Antibody Fv substitutions against a DUF2564 family protein

The binder covered a largely helical surface of a DUF2564 family protein, where exposed hydrophobic side chains lay among acidic and basic ones. All structures and binding effects here were computed rather than measured, and may be mistaken.

Target: MAEHSDTSWKNDHPSTLLSNSVQRADHAVKQAMSNPVETAIEQAYNSIEHTENALLHAEHQQENMDTVEQNKQQLERMKQQLREV

Starting Fv: VH: EVQLVESGPALVKPTQTLTLTCSFSGFSLSTPGTLVSWIRQPPGKALEWLALIDNFGTSDYITYSSSLKTRLTISKDTSKSQVVLTMTNMDPVDTATYYCARGNRRIPGSGNALDLWGRGTLVTVSS VL: QPVLTQPPSASGTPGQRVTISCSGSSSNDELKFVSWYQQVPGTAPKLLIYGNNKRPSGVPDRFSGSKSATSASLAISGLQSEDEADYYCAATFNNPPSALVFGGGTKLTVL

Numbering runs sequentially along each chain. At the outset, the heavy-chain CDRs reached from target Pro36 to Glu52 and across to Lys79 and Arg83, while light-chain Phe33 rested on target Glu84 and Val85. The starting Fv served as the first lead.

1. Heavy-chain Gly109Ser changed a CDR-H3 residue that grazed target Val85. With this substitution, the binder was predicted to grip the target about as well as before. Serine also only brushed Val85, so its hydroxyl apparently found no partner. The current lead was kept.

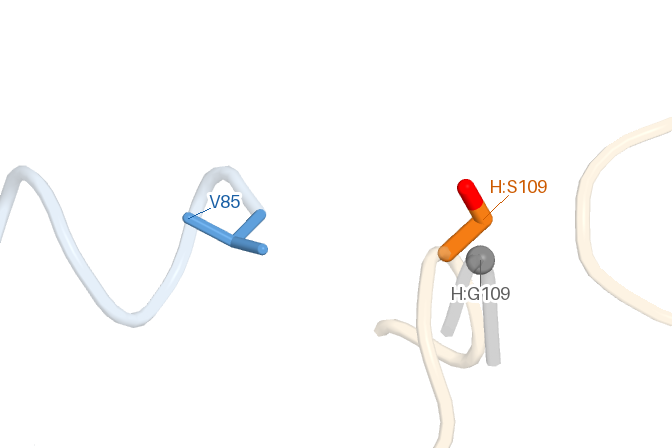
Heavy-chain Gly109Ser beside target Val85, with the old side chain gray, the new one orange and target residues blue. Here and below, any dashes link polar atoms that lie close in one sampled model; only those that persist from model to model count as bonds in the text.

2. Heavy-chain Gly33Leu + Pro108Tyr altered a CDR-H1 glycine at the edge of target Tyr45 and a CDR-H3 proline lying against target Pro36, Val37 and Ile41. According to the prediction, the pair made the binder far worse at holding the target. No reliable pose emerged. Either larger side chain could have crowded the interface, and neither was retained.

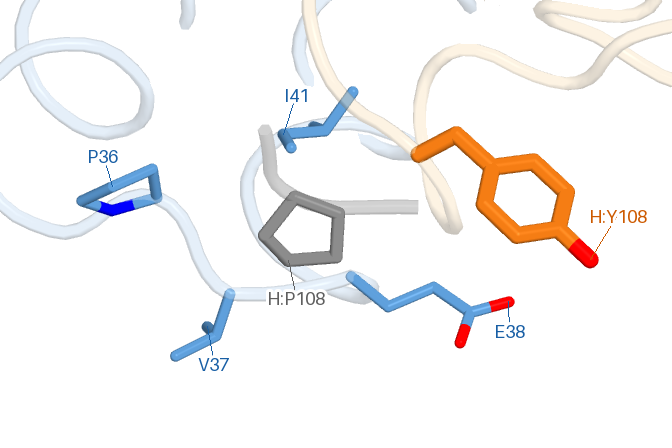
Heavy-chain Pro108Tyr near target Pro36, Val37, Glu38 and Ile41, with the variant overlaid on the earlier pose.

3. Heavy-chain Tyr61Gln + Asn112Tyr replaced a CDR-H2 ring resting on target Arg83 and a CDR-H3 residue with no persistent target contact. Owing to offsetting changes, perhaps, the modelled complex stayed about as stable as before. Gln61 hydrogen-bonded to target Glu76 and leaned on Lys79, while Tyr112 only skimmed Arg83. The current lead stood.

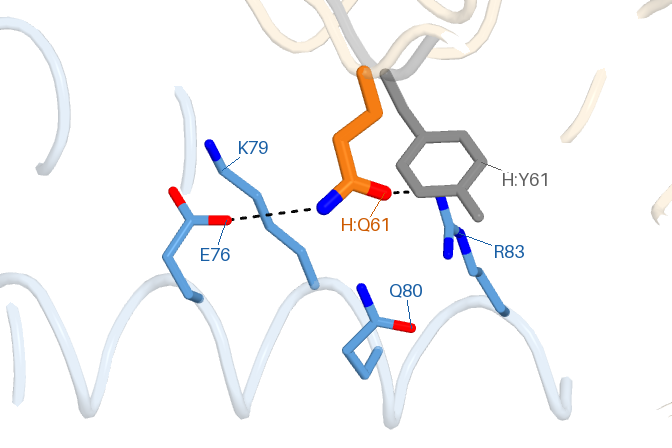
Heavy-chain Tyr61Gln among target Glu76, Lys79, Gln80 and Arg83.

4. Heavy-chain Arg106His changed a CDR-H3 residue that formed salt bridges with target Glu38 and Glu42 and lay along Ile41. The computed call was that binding went down. Histidine still touched both glutamates but bridged to neither. Shorter and mostly uncharged, it probably suited this acidic patch poorly, and arginine stayed.

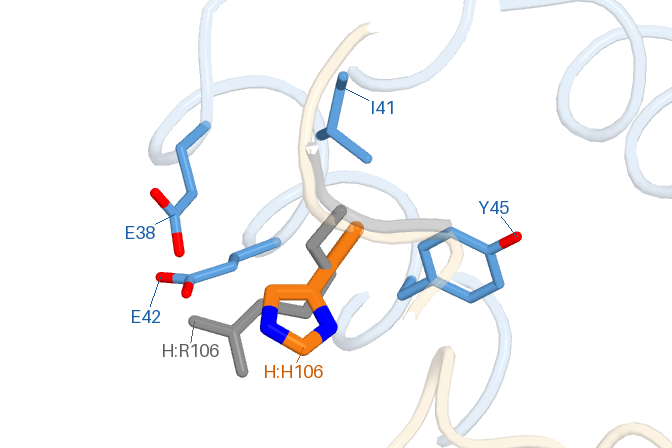
Heavy-chain Arg106His with target Glu38, Ile41, Glu42 and Tyr45.

5. Heavy-chain Pro32Phe replaced a CDR-H1 residue that sat against target Tyr45. With phenylalanine, the binder was predicted to grip the target better. The ring covered target Ile48, Glu49 and Glu52, and heavy-chain Phe56 gained contact with target Leu82, although heavy-chain Pro108 left target Pro36 and Val37. Burying more of the helix face likely explained the gain. This variant became the current lead.

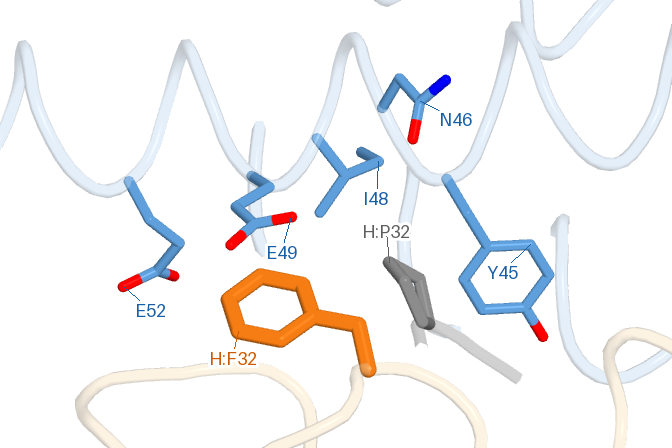
Heavy-chain Pro32Phe with target Tyr45, Asn46, Ile48, Glu49 and Glu52.

6. Heavy-chain Pro108Tyr + Gly109Ser changed neighbors in CDR-H3, the proline now against target Glu38 and Ile41 and the glycine just reaching Val85. According to the prediction, they made the binder worse at holding the target. Neither new residue kept a lasting contact, and heavy-chain Arg106 lost its packing with target Glu42. Since Ser109 had been tolerated earlier, exchanging the compact proline for tyrosine was the likelier cause. Both were dropped.

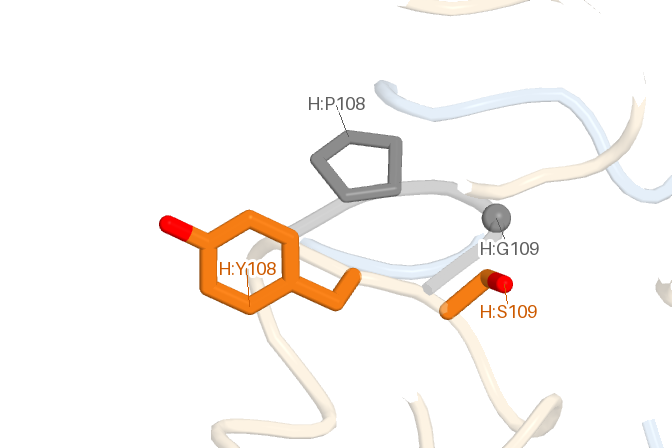
Heavy-chain Pro108Tyr + Gly109Ser, with the old binder overlaid on the new pose and no target residue near enough to draw.

7. Heavy-chain Phe32Leu + Arg105Gly replaced the ring over target Ile48, Glu49 and Glu52, along with a CDR-H3 arginine pressed against the like-charged target Arg83. Owing to this pair, the modelled complex strengthened greatly. Leu32 settled on target Tyr45, Asn46 and Glu49, and the Gly105 backbone hydrogen-bonded to Arg83. Heavy-chain Leu35 now also met Arg83, and heavy-chain Asp54 hydrogen-bonded to Tyr45. Relief of repulsion and crowding was plausible, though this variant could not separate the two substitutions. Both entered the current lead.

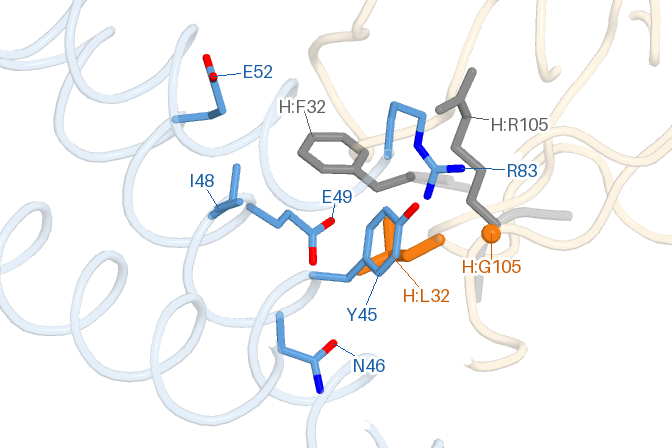
Heavy-chain Phe32Leu + Arg105Gly with target Tyr45, Asn46, Ile48, Glu49, Glu52 and Arg83.

8. Heavy-chain Leu32Thr + Gly109Trp changed the leucine on target Tyr45, Asn46 and Glu49 and a glycine that now shared a backbone hydrogen bond with target Val85. The computed call was a steep drop in binding. Thr32 only grazed Tyr45 and Glu49, Trp109 lay against target Pro36 instead of bonding to Val85, and heavy-chain Gly105 lost its bond to target Arg83. Reduced hydrophobic cover, a displaced CDR-H3 or both could have been responsible. The current lead was kept.

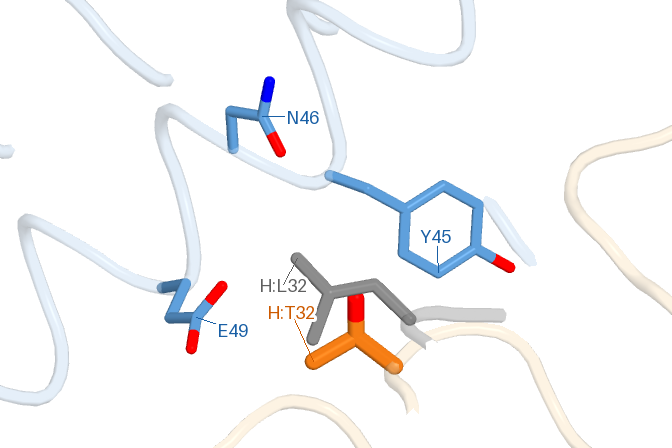
Heavy-chain Leu32Thr with target Tyr45, Asn46 and Glu49.

9. Heavy-chain Gly57Ala added a methyl group where CDR-H2 skirted target Glu49. With it, the binder was predicted to grip the target far worse. Alanine made firmer contact with Glu49, but heavy-chain Leu32 left target Asn46 and the heavy-chain Asp60 backbone lost its hydrogen bond to target Lys79. The loop may have needed the close approach or backbone angles that glycine allows, and glycine stayed.

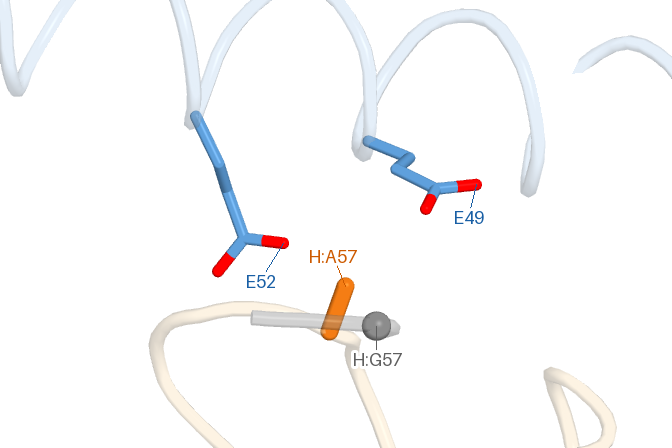
Heavy-chain Gly57Ala beside target Glu49 and Glu52.

10. Heavy-chain Leu52Tyr + Gly111Gln enlarged residues in CDR-H2 and CDR-H3 that each lightly touched target Arg83. According to the prediction, the pair left the binder much worse at holding the target. The complex could not be placed with confidence. Crowding around Arg83 was a possible reason, with no way to single out either substitution. Neither was carried forward.

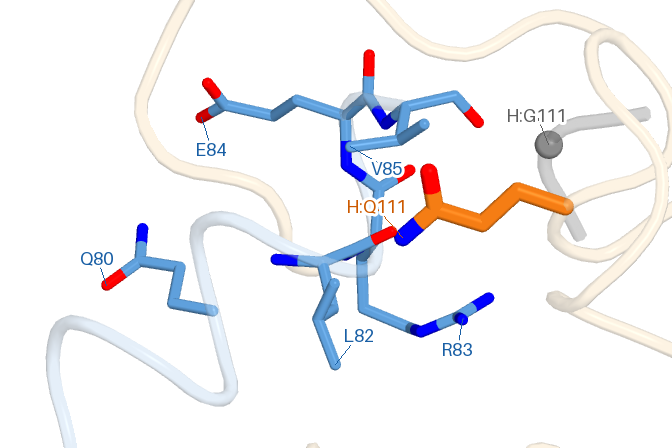
Heavy-chain Gly111Gln near target Gln80, Leu82, Arg83, Glu84 and Val85, with the variant overlaid on the earlier pose.

11. Heavy-chain Phe56Met replaced the CDR-H2 ring seated among target Tyr45, Ile48, Lys79 and Leu82. Owing to this substitution, the modelled complex weakened sharply. The pose shifted, and methionine touched Tyr45, Lys79 and Arg83 but not Ile48 or Leu82. Heavy-chain Asp54 also lost its bond to Tyr45. A broad, rigid ring probably filled this hydrophobic site better than a flexible chain, and Phe56 was retained.

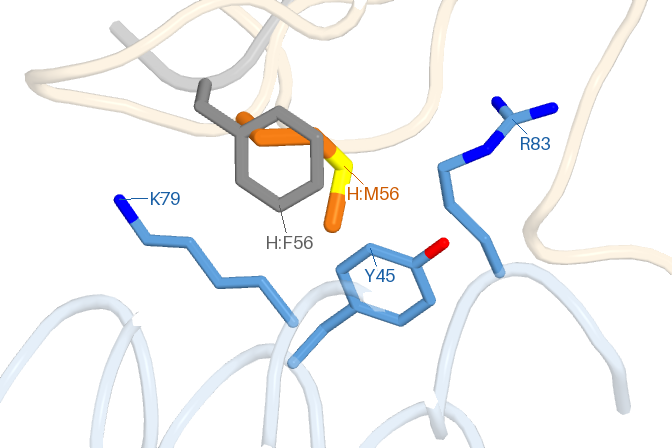
Heavy-chain Phe56Met with target Tyr45, Lys79 and Arg83, the old binder overlaid on the new pose.

12. Heavy-chain Phe56Val + Gly57His changed the same ring together with the glycine bordering target Glu49. The computed call was that binding fell a long way. No dependable arrangement was found. Valine was probably too small for the site and histidine too large for the loop, consistent with the single substitutions at each position. The current lead stood.

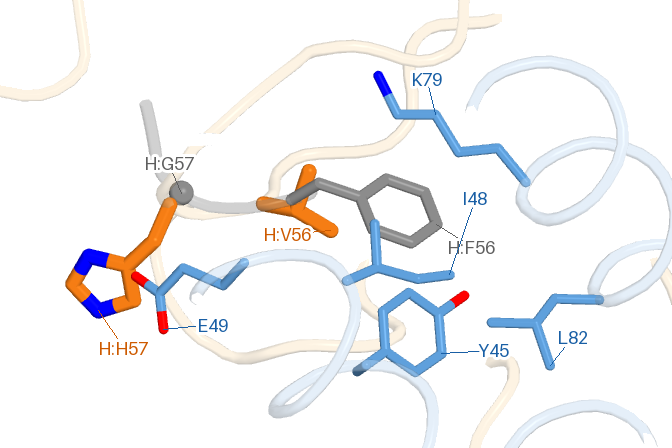
Heavy-chain Phe56Val + Gly57His near target Tyr45, Ile48, Glu49, Lys79 and Leu82, with the variant overlaid on the earlier pose.

13. Heavy-chain Gly105Arg restored the original side chain where the glycine backbone bonded to target Arg83. With arginine back, the binder was predicted to grip the target far worse. Arg105 hydrogen-bonded to the Arg83 backbone but again brought positive charges together. The pose moved, parting heavy-chain Leu35 from target Arg83 and breaking the bond from heavy-chain Asp54 to target Tyr45. This reversal isolated Gly105 as important alongside Leu32, presumably because it removed both charge and bulk. Glycine stayed.

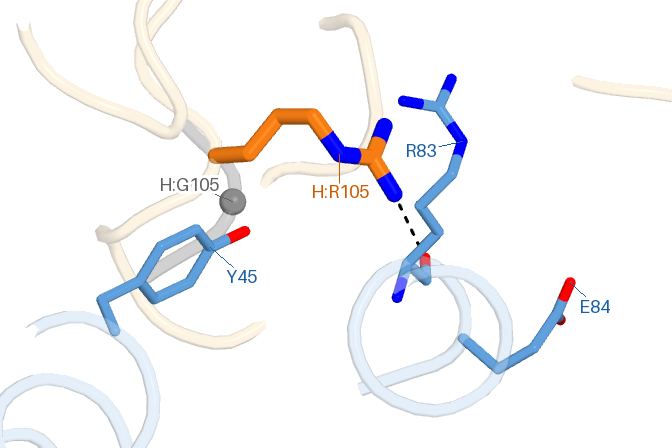
Heavy-chain Gly105Arg with target Tyr45, Arg83 and Glu84.

14. Heavy-chain Leu52Val shortened a CDR-H2 side chain that only just reached target Arg83. According to the prediction, it made the binder far worse at holding the target. Valine had no persistent target contact, and heavy-chain Leu35 also came away from Arg83. The slight direct contact did not explain so large a loss, so leucine may have supported the surrounding loops. It was retained.

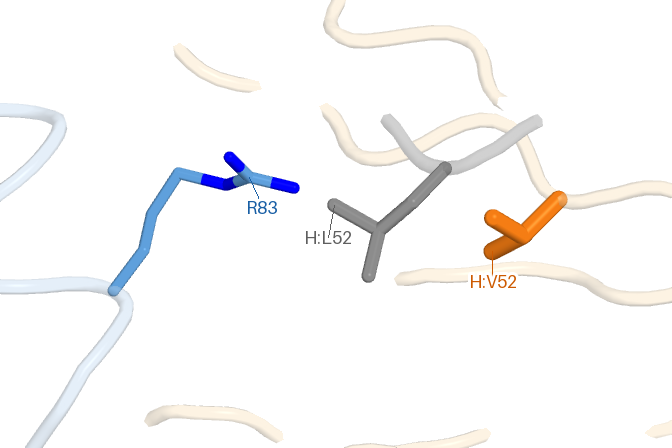
Heavy-chain Leu52Val near target Arg83.

15. Heavy-chain Asn55Tyr + Gly57Phe put rings at CDR-H2 positions that brushed target Tyr45 and Glu49, respectively. Owing to these substitutions, the modelled complex weakened greatly. Tyr55 found no stable partner, while Phe57 lay on target Tyr45, Ile48, Glu52 and Lys79, much of the site used by heavy-chain Phe56 in the current lead. Heavy-chain Leu32 lost target Asn46 and Glu49. The loop had probably rearranged at its neighbors' expense, and both substitutions were dropped.

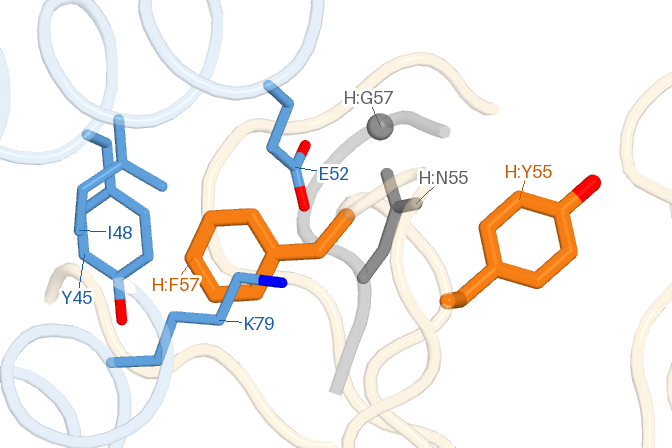
Heavy-chain Asn55Tyr + Gly57Phe with target Tyr45, Ile48, Glu52 and Lys79, the old binder overlaid on the new pose.

The best design overall was variant 7, which differed from the start by heavy-chain Pro32Leu + Arg105Gly. Its interface was modelled with confidence, and it was predicted to bind far better than the starting Fv.

Final Fv: VH: EVQLVESGPALVKPTQTLTLTCSFSGFSLSTLGTLVSWIRQPPGKALEWLALIDNFGTSDYITYSSSLKTRLTISKDTSKSQVVLTMTNMDPVDTATYYCARGNGRIPGSGNALDLWGRGTLVTVSS VL: QPVLTQPPSASGTPGQRVTISCSGSSSNDELKFVSWYQQVPGTAPKLLIYGNNKRPSGVPDRFSGSKSATSASLAISGLQSEDEADYYCAATFNNPPSALVFGGGTKLTVL

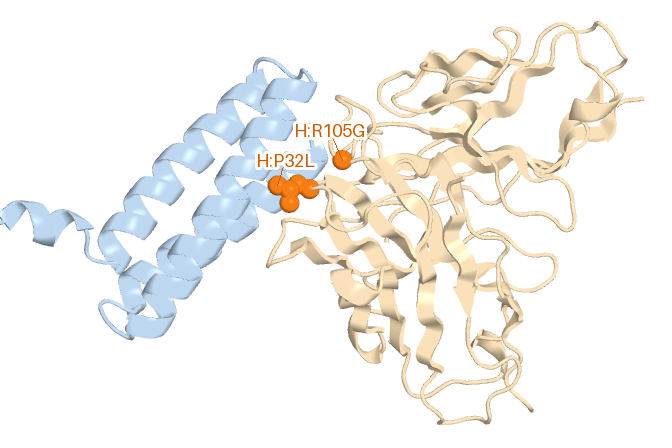
The whole final complex, with the target pale blue, the binder pale orange and side chains that differ from the start as orange spheres.

The predictions favored hydrophobic cover around target Tyr45, with heavy-chain Leu32 along the helix and an aromatic ring at heavy-chain position 56 reaching target Ile48, Lys79 and Leu82. They favored a long, positive side chain at heavy-chain position 106 facing target Glu42, and a compact proline at 108 against target Pro36 to Ile41. At target Arg83, they favored glycine at heavy-chain position 105, in an arrangement where heavy-chain Asp54 supplied a salt bridge, Leu35 and Tyr61 packed alongside, and Leu52 lay just behind.

The changes to avoid, on these predictions, were an arginine beside target Arg83, any of the tested side chains at heavy-chain Gly57, and replacing heavy-chain Leu52 or Phe56. Bulk at heavy-chain positions 108, 109 and 111 was also suspect, though only tested in pairs. New contacts did not by themselves improve predicted binding, particularly when they displaced existing ones.